The target is an AraC effector-binding domain-containing protein from an unclassified Methylibium, possibly just one domain of it.

Target sequence: MDDVTILQFPATRVAYLRHVGPYGSPAISQTWLRFSAWAAQRGLFQPDRRVLGAAQDRPPFTAPEQCRYDCCVEVDAAFQPEADVAVQVLPGGPYACVRYSGAGIAALHQAWSRLFREWLPASGRQATDGPALEWYDRPMEIDVKTGYLTCLLCVPLQAM

Starting design: SKEEILEKYIKLLKEHASFFSDEFREEIIKQFRKIVENNESEEEVRENLSFIFKMIIIHSYFFEN

A model of the two together, with the target as the first chain:
Amino acid sequence: MDDVTILQFPATRVAYLRHVGPYGSPAISQTWLRFSAWAAQRGLFQPDRRVLGAAQDRPPFTAPEQCRYDCCVEVDAAFQPEADVAVQVLPGGPYACVRYSGAGIAALHQAWSRLFREWLPASGRQATDGPALEWYDRPMEIDVKTGYLTCLLCVPLQAM
Amino acid sequence: SKEEILEKYIKLLKEHASFFSDEFREEIIKQFRKIVENNESEEEVRENLSFIFKMIIIHSYFFEN
């Protein structure tokens, strides 16, 4: 694992829409469409707000059909839940982070697998039960012809 | 104009037709039209359509073989 950095994140209050089902399912893009359209209509995509995907579960410890993926946007304290969109606080603390650059689901899964199965065991650190995060850049850089994108993949760590 | 921005993204969706079901592409266009119709400024329309398109591409493109 080439370039893992441990970063300290603040606790982050987010509005989110949850997808339940296998990670990597094409239905996650439909959830992002619904969430993004909802958020855009409410002016929530201000440039300084963080946008994240939050994987709450760990296959194989959770059956794929039970896995939760949350489409998230950072919100202020005044925001109130509505309809299917709820609020949670993503945990603050140390995260092991790697910059993902690539295209295709296999490359993304390989990056997650190397972080969890190779870097983490070799590091002497342990993950918490908190969500693993896909932290998207603002503005987002993507090659729409190849699907190449960059984002930060983040695993929450137990304190040393 | 907002309409020119919408046309740009409809063209981009057609250029990537092999990665979307027809049903999903139609739903995307429907949501983009709603954003344009809801009286957002041209800059907000541009930013929102760009972001939504990129987010959808990431998660749809990743499901290609």
């Amino acid at each position: 694992m080439d370039d893992v950095t441990i970063l300290q994140f603040p606790a982050t209050r987010v509005a989110y829409l949850r997808h339940v089902g296998p990670y990597g399912s094409p239905a996650i893009s439909q959830t992002w469409l619904r969430f993004s359209a909802w958020a855009a209509q409410r002016g929530l995509f201000q440039p300084d707000r963080r946008v994240l995907g939050a994987a709450q579960d760990r296959p194989p410890f959770t059956a794929p059909e039970q896995c939760r993926y949350d489409c998230c946007v950072e919100v202020d304290a005044a925001f109130q839940p509505e309809a299917d969109v709820a609020v949670q606080v993503l945990p603050g603390g140390p995260y092991a982070c790697v910059r993902y650059s690539g295209a295709g689901i296999a490359a993304l899964h390989q990056a997650w697998s190397r972080l969890f199965r190779e870097w983490l065991p070799a590091s002497g650190r342990q993950a918490t039960d908190g969500p693993a995060l896909e932290w998207y850049d603002r503005p987002m850089e993507i090659d729409v012809k190849t699907g190449y994108l960059t984002c930060l993949l983040c695993v929450p760590l137990q304190a040393m | 104009s907002k309409e020119e921005i919408l046309e740009k993204y409809i063209k981009l969706l057609k250029e990537h037709a092999s990665f979307f079901s027809d049903e999903f592409r139609e739903e995307i266009i429907k949501q983009f039209r709603k954003i344009v119709e809801n009286n957002e400024s041209e800059e907000e329309v541009r930013e929102n359509l760009s972001f939504i398109f990129k987010m959808i591409i990431i998660h749809s493109y990743f499901f290609e073989n």

The starting design is a 65-residue minibinder with three helices. Helix 3 supplies most of the interface, setting its M55, I58 and H59 against the target's W32, Y136 and M140. Helix 2 covers the target's L33, while the binder's H16, in helix 1, reaches the target's V144. All structures and binding effects here come from computation, not measurement.

## Mutant 1

Is predicted binding diminished by E to K at position 27, I to Y at 35 and E to Y at 40? Yes, greatly. The binder's E27 and I35, in helix 2, only graze the target, and its loop residue E40 makes no lasting contact. The mutant cannot be placed reliably on the target, so the cause is unclear. The starting design remains the current lead.

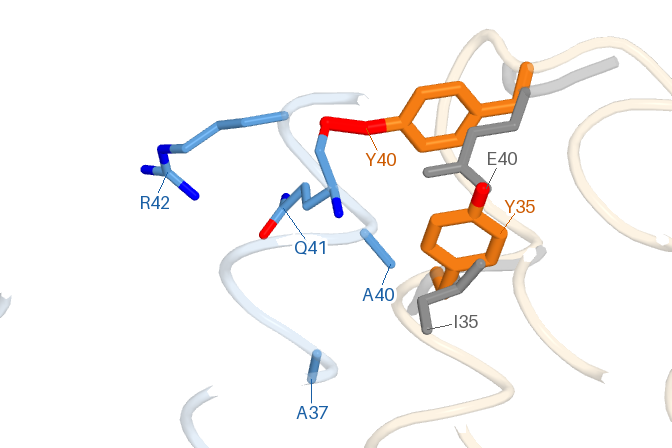
I to Y at 35 and E to Y at 40 by target A37, A40 and Q41, with old side chains gray, new ones orange and target residues blue. The close-ups each come from a single predicted structure, whose polar contacts are dashed; the text counts only contacts that most of the models share.

## Mutant 2

How does F to T at position 51 affect the computed favourability of binding? It goes up. In helix 3, phenylalanine touches the target's F45, V51 and M140; threonine keeps F45 and M140. The binder resettles, and its I57 gains a backbone hydrogen bond to the target's G104. The smaller side chain may let the helix seat better. This mutant becomes the current lead.

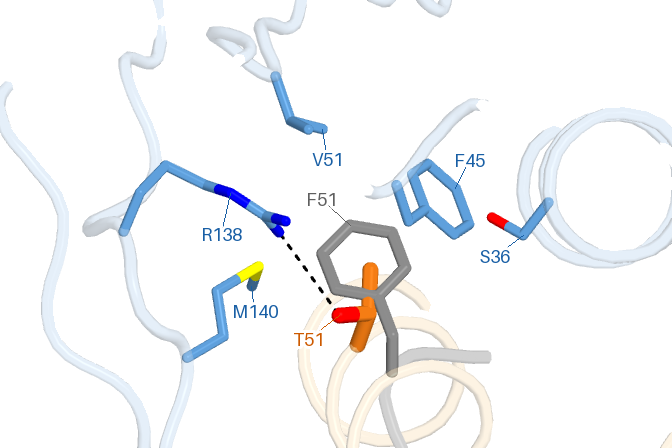
F to T at 51, with target F45, V51 and M140.

## Mutant 3

Could N to D at position 48, M to L at 55 and I to V at 56 give a tighter modelled hold? Yes, a tighter one. In helix 3, leucine keeps methionine's contacts with the target's W32, V51 and Y136 and adds F45 and M140. Positions 48 and 56 stay against the target's A40 and L33 respectively. Leucine may fill its hydrophobic pocket better, though the credit cannot be divided. All three replacements join the current lead.

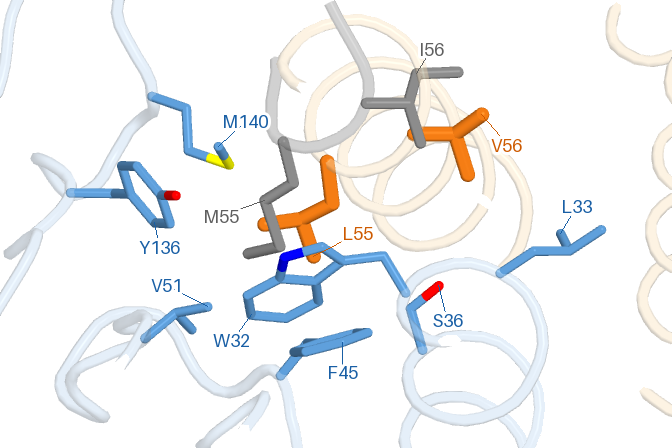
M to L at 55 and I to V at 56, with target W32, L33, F45 and Y136.

## Mutant 4

Do E to D at position 27, I to L at 28 and F to L at 53 raise predicted binding? They don't; they lower it. Positions 27 and 28 still meet the target's L33, and 53 its V144. However, the binder's H16 and H59 lose hydrogen bonds to the target's V144 and W32 respectively, which may account for the drop. The current lead stays.

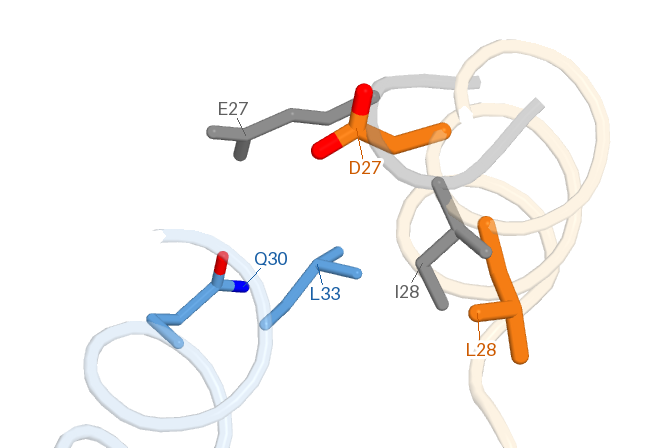
E to D at 27 and I to L at 28, with target Q30 and L33.

## Mutant 5

Is computed binding diminished by K to M at position 54, V to I at 56 and F to N at 62? Yes, diminished. Methionine cannot make lysine's side-chain hydrogen bond to the backbone of the target's M140. In the binder's tail, asparagine gives up most of phenylalanine's contact with the target's G104, I105 and L108. Isoleucine stays on the target's L33. No single culprit is isolated, and none is kept.

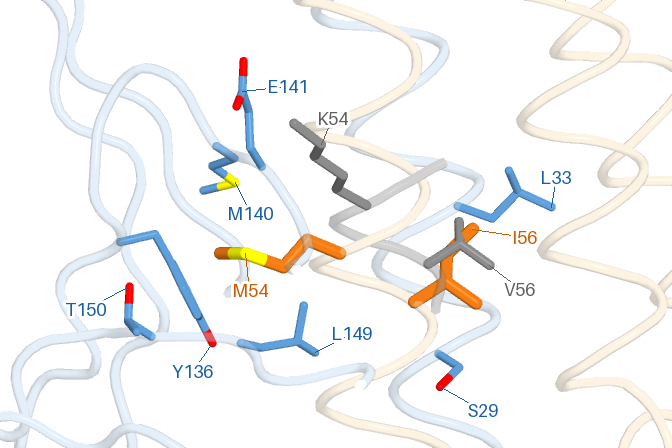
K to M at 54 and V to I at 56, with target L33, M140 and L149.

## Mutant 6

How is predicted binding affected by I to M at position 28, V to R at 56 and F to Y at 63? It falls steeply. Methionine keeps touching the target's L33, and tyrosine moves from the target's P26 to neighbouring residues. Arginine loses valine's contact with L33, as do the binder's E27 and Q31. A long, charged side chain probably suits this hydrophobic spot poorly. The current lead is unchanged.

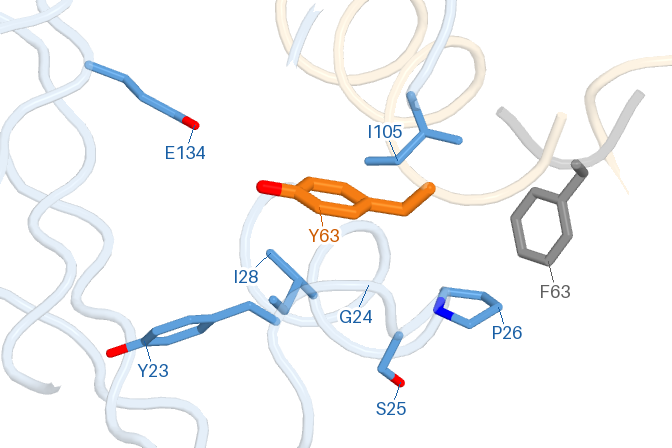
F to Y at 63, with the old binder overlaid on the new pose, by target G24, S25 and P26.

## Mutant 7

Could F to V at position 24 tighten the modelled hold? No, it loosens it. The phenylalanine ring in helix 2 spans the target's S29, Q30 and L33, whereas valine just brushes Q30. It seems too small to cover this surface and is dropped.

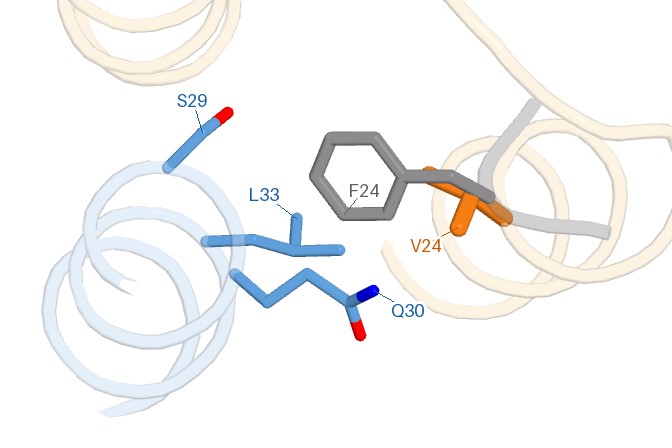
F to V at 24, with target S29, Q30 and L33.

## Mutant 8

Does F to I at position 24 raise predicted binding? It doesn't; it lowers it sharply. Isoleucine rests against the target's Q30 but misses S29 and L33. Both branched replacements suggest that the broad ring matters, though the contacts do not explain why isoleucine fares worse than valine. F24 stays in the current lead.

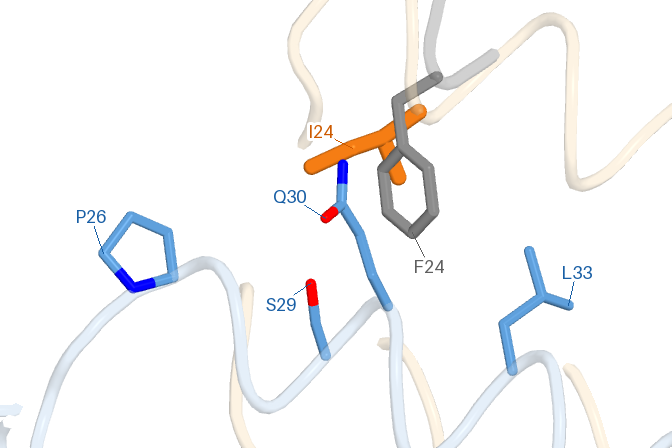
F to I at 24, with target S29, Q30 and L33.

## Mutant 9

Is computed binding diminished by K to H at position 54, F to D at 62 and F to A at 63? No; it is enhanced. Histidine gives up lysine's bond to the target's M140 and lies against I142 and L149, while tail positions 62 and 63 let go of the target. The binder shifts, bringing its H16 to the target's Y148 and its F19 to A103 and G104. This new seating of helix 1 may outweigh the lost tail contacts. The three replacements enter the current lead together.

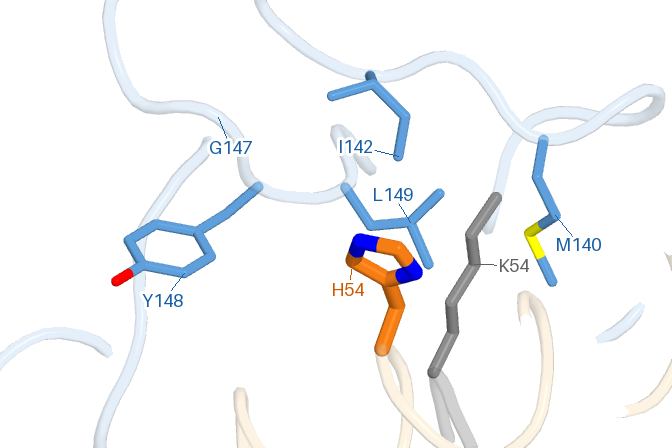
K to H at 54, with target M140, I142 and L149.

## Mutant 10

How do I to V at position 28, D to G at 62 and E to N at 64 affect predicted binding? It drops a long way. Valine still meets the target's L33, and neither tail position holds the target before or after. The binder's I58 loses a backbone hydrogen bond to the target's G104, but other bonds form, so the contacts leave much unexplained. The current lead stands.

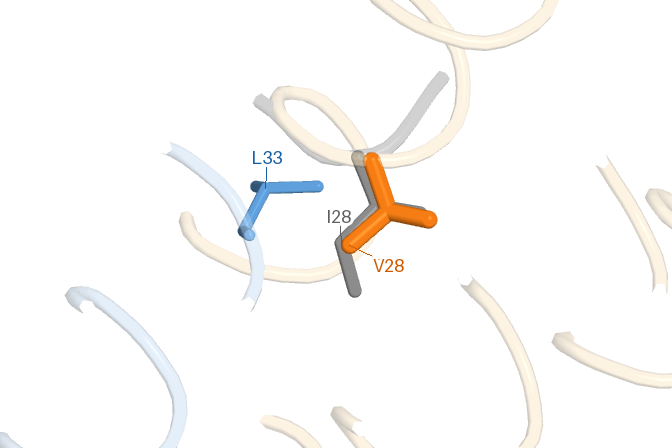
I to V at 28, with target L33.

## Mutant 11

Could F to Y at position 19, F to L at 24 and I to F at 52 give a tighter modelled hold? No, a far looser one, with no dependable binding position. The original residues touch the target at A103 and G104, around Q30, and at S36, respectively. Losing the ring at 24 fits earlier setbacks, but the other replacements could contribute. None is carried forward.

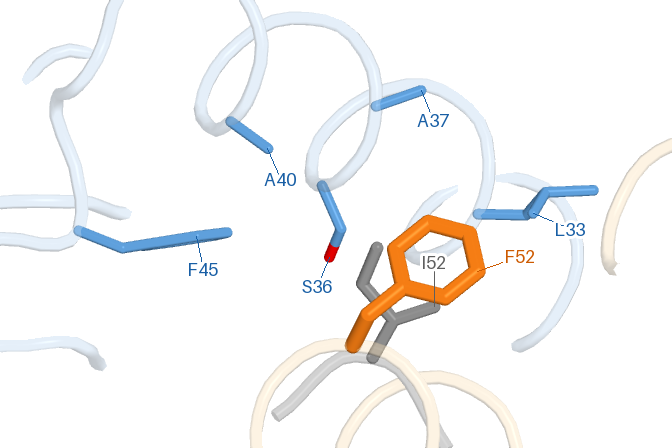
I to F at 52, with target L33, S36 and A37.

## Mutant 12

Do E to A at position 27, T to V at 51 and H to K at 59 raise computed binding? They don't; they lower it greatly. The binder's H59 hydrogen-bonds to the target's W32, Y69, E134 and Y136. Lysine trades this network for a salt bridge to E134 and a backbone bond to S29, probably a poor substitute for a ring that both donates and accepts hydrogen bonds. Alanine also loses most contact with the target's L33, while valine adds the target's M140. The current lead stays.

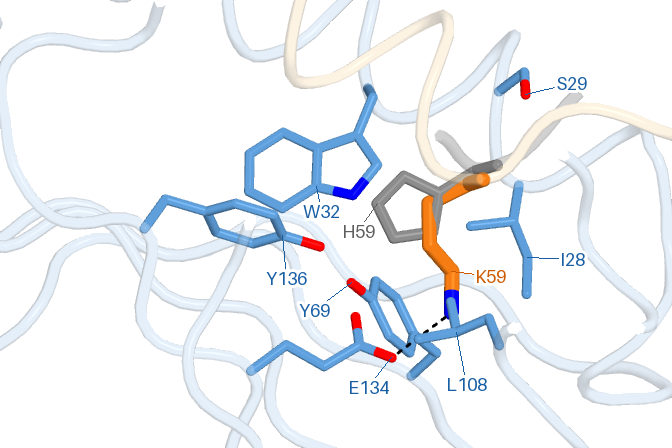
H to K at 59, with target W32, Y69, E134 and Y136.

## Mutant 13

Is predicted binding diminished by H to Y at position 54? Yes, diminished. Tyrosine leaves the target's I142, reaches Y136 and M140, and hydrogen-bonds to the backbone of T150. Meanwhile, helix 1 loses the target's A103, G104 and Y148. The larger ring may gain local contacts at the expense of the overall fit. Histidine is retained.

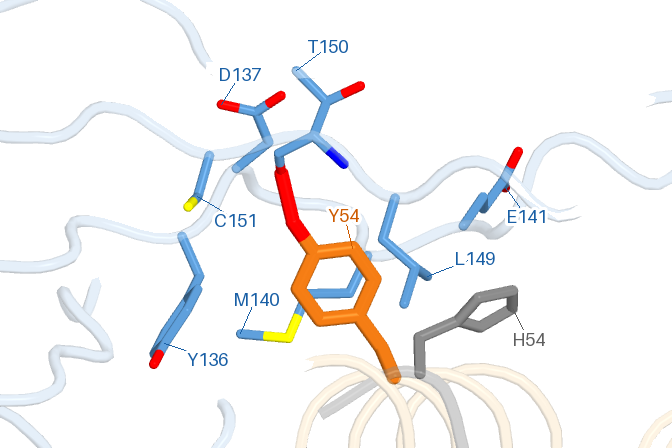
H to Y at 54, with target Y136, M140 and T150.

## Mutant 14

How is modelled binding affected by E to T at position 27, D to T at 48 and I to L at 58? It goes down markedly. The threonines only skim the target's L33 and A40. Leucine keeps isoleucine's contacts with the target's Y136 and L149, but the backbone hydrogen bonds to G104 and I105 vanish as the binder moves. Side-chain shape may help position that backbone. The current lead is unchanged.

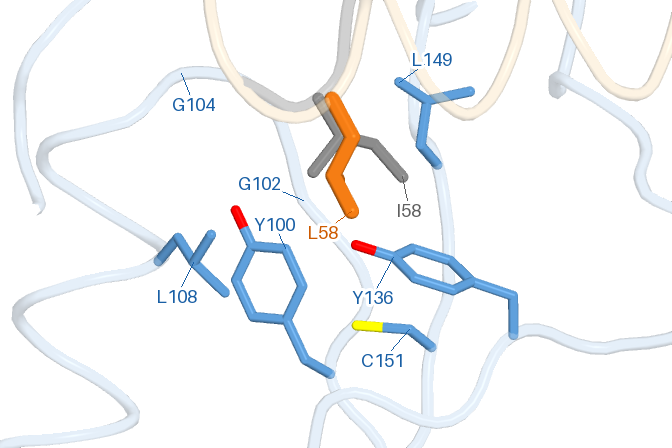
I to L at 58, with target G104, Y136 and L149.

## Mutant 15

Could H to P at position 16 tighten the predicted hold? No, it loosens it. Histidine touches and hydrogen-bonds to the target's Y148; proline does neither. Proline also tends to disrupt helices, which may be why the binder's nearby F19 leaves the target's A103 and G104. The replacement is discarded.

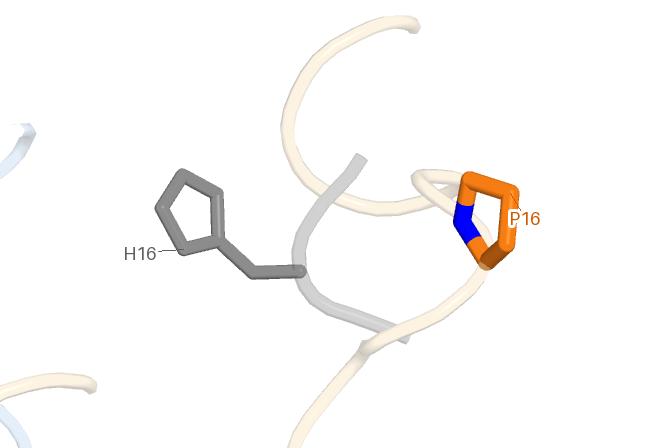
H to P at 16, with the old binder overlaid on the new pose and no target residue near enough to draw.

## Mutant 16

Do I to L at position 28, Q to D at 31 and I to V at 52 raise computed binding? They don't; they lower it substantially. Leucine and valine keep their respective target partners, L33 and S36. Aspartate retains the target's A37 but loses L33. A short, charged side chain may cover that patch poorly, though this small change hardly explains so large a fall. None is kept.

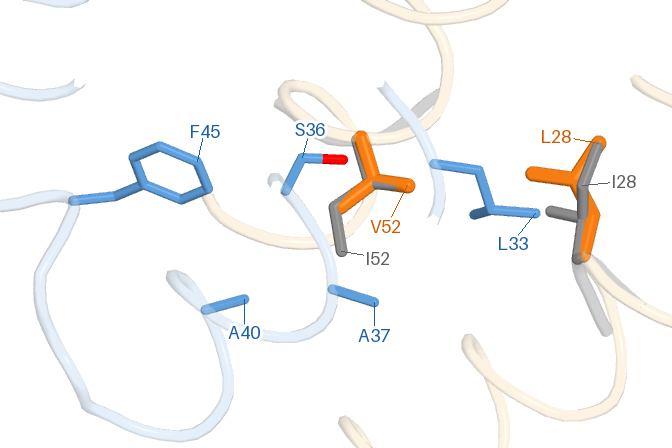
I to L at 28 and I to V at 52, with target L33 and S36.

## Mutant 17

Is predicted binding diminished by I to V at position 52, L to A at 55 and I to M at 58? Yes, severely. Valine still meets the target's S36, but alanine keeps only W32, abandoning the target's V51, Y136 and M140. Methionine reaches further, to the target's Y100, L108 and C151, yet the backbone bonds to G104 and I105 disappear. An underfilled pocket and a displaced helix are plausible causes. The current lead stands.

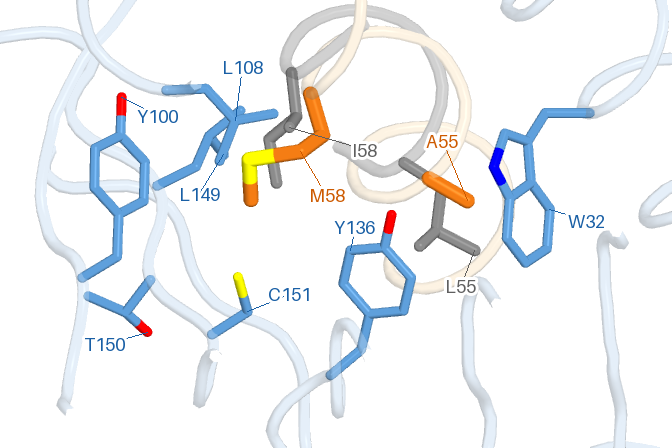
L to A at 55 and I to M at 58, with target W32, Y100, Y136 and L149.

## What the target wants

The best design overall is mutant 9, which combines the replacements of mutants 2, 3 and 9. It is predicted to bind far better than the start, with a confidently modelled interface.

Final design: SKEEILEKYIKLLKEHASFFSDEFREEIIKQFRKIVENNESEEEVREDLSTIFHLVIIHSYDAEN

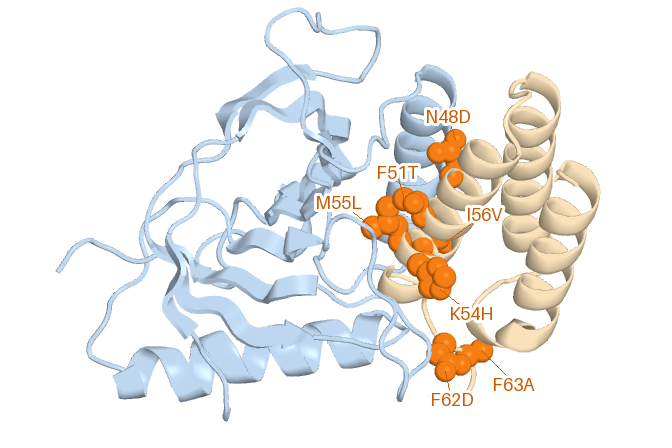
The whole final complex, with the target pale blue, the binder pale orange and side chains changed from the start as orange spheres.

The predictions favor an interface centred on helix 3. Its L55 fills the hydrophobic pocket formed by the target's W32, V51, Y136 and M140, with the compact V56 against L33. Its I58 sits with the backbone bonded to the target's G104 and I105, and its H59 bonds to the target's W32, Y69, E134 and Y136. These preferences are inferred from grouped replacements.

Single replacements give firmer guidance, favoring threonine over phenylalanine at binder position 51, histidine over tyrosine at 54, an aromatic ring over valine or isoleucine at 24, and histidine over proline at 16. The tail's aromatic residues at 62 and 63 appear dispensable.

The predictions argue against shrinking position 55, putting arginine at 56 or lysine at 59, and uncovering the target's L33. They also caution against extra local contacts that cost the backbone bonds at 58 or pull the binder's H16 and F19 away from the target's Y148, A103 and G104.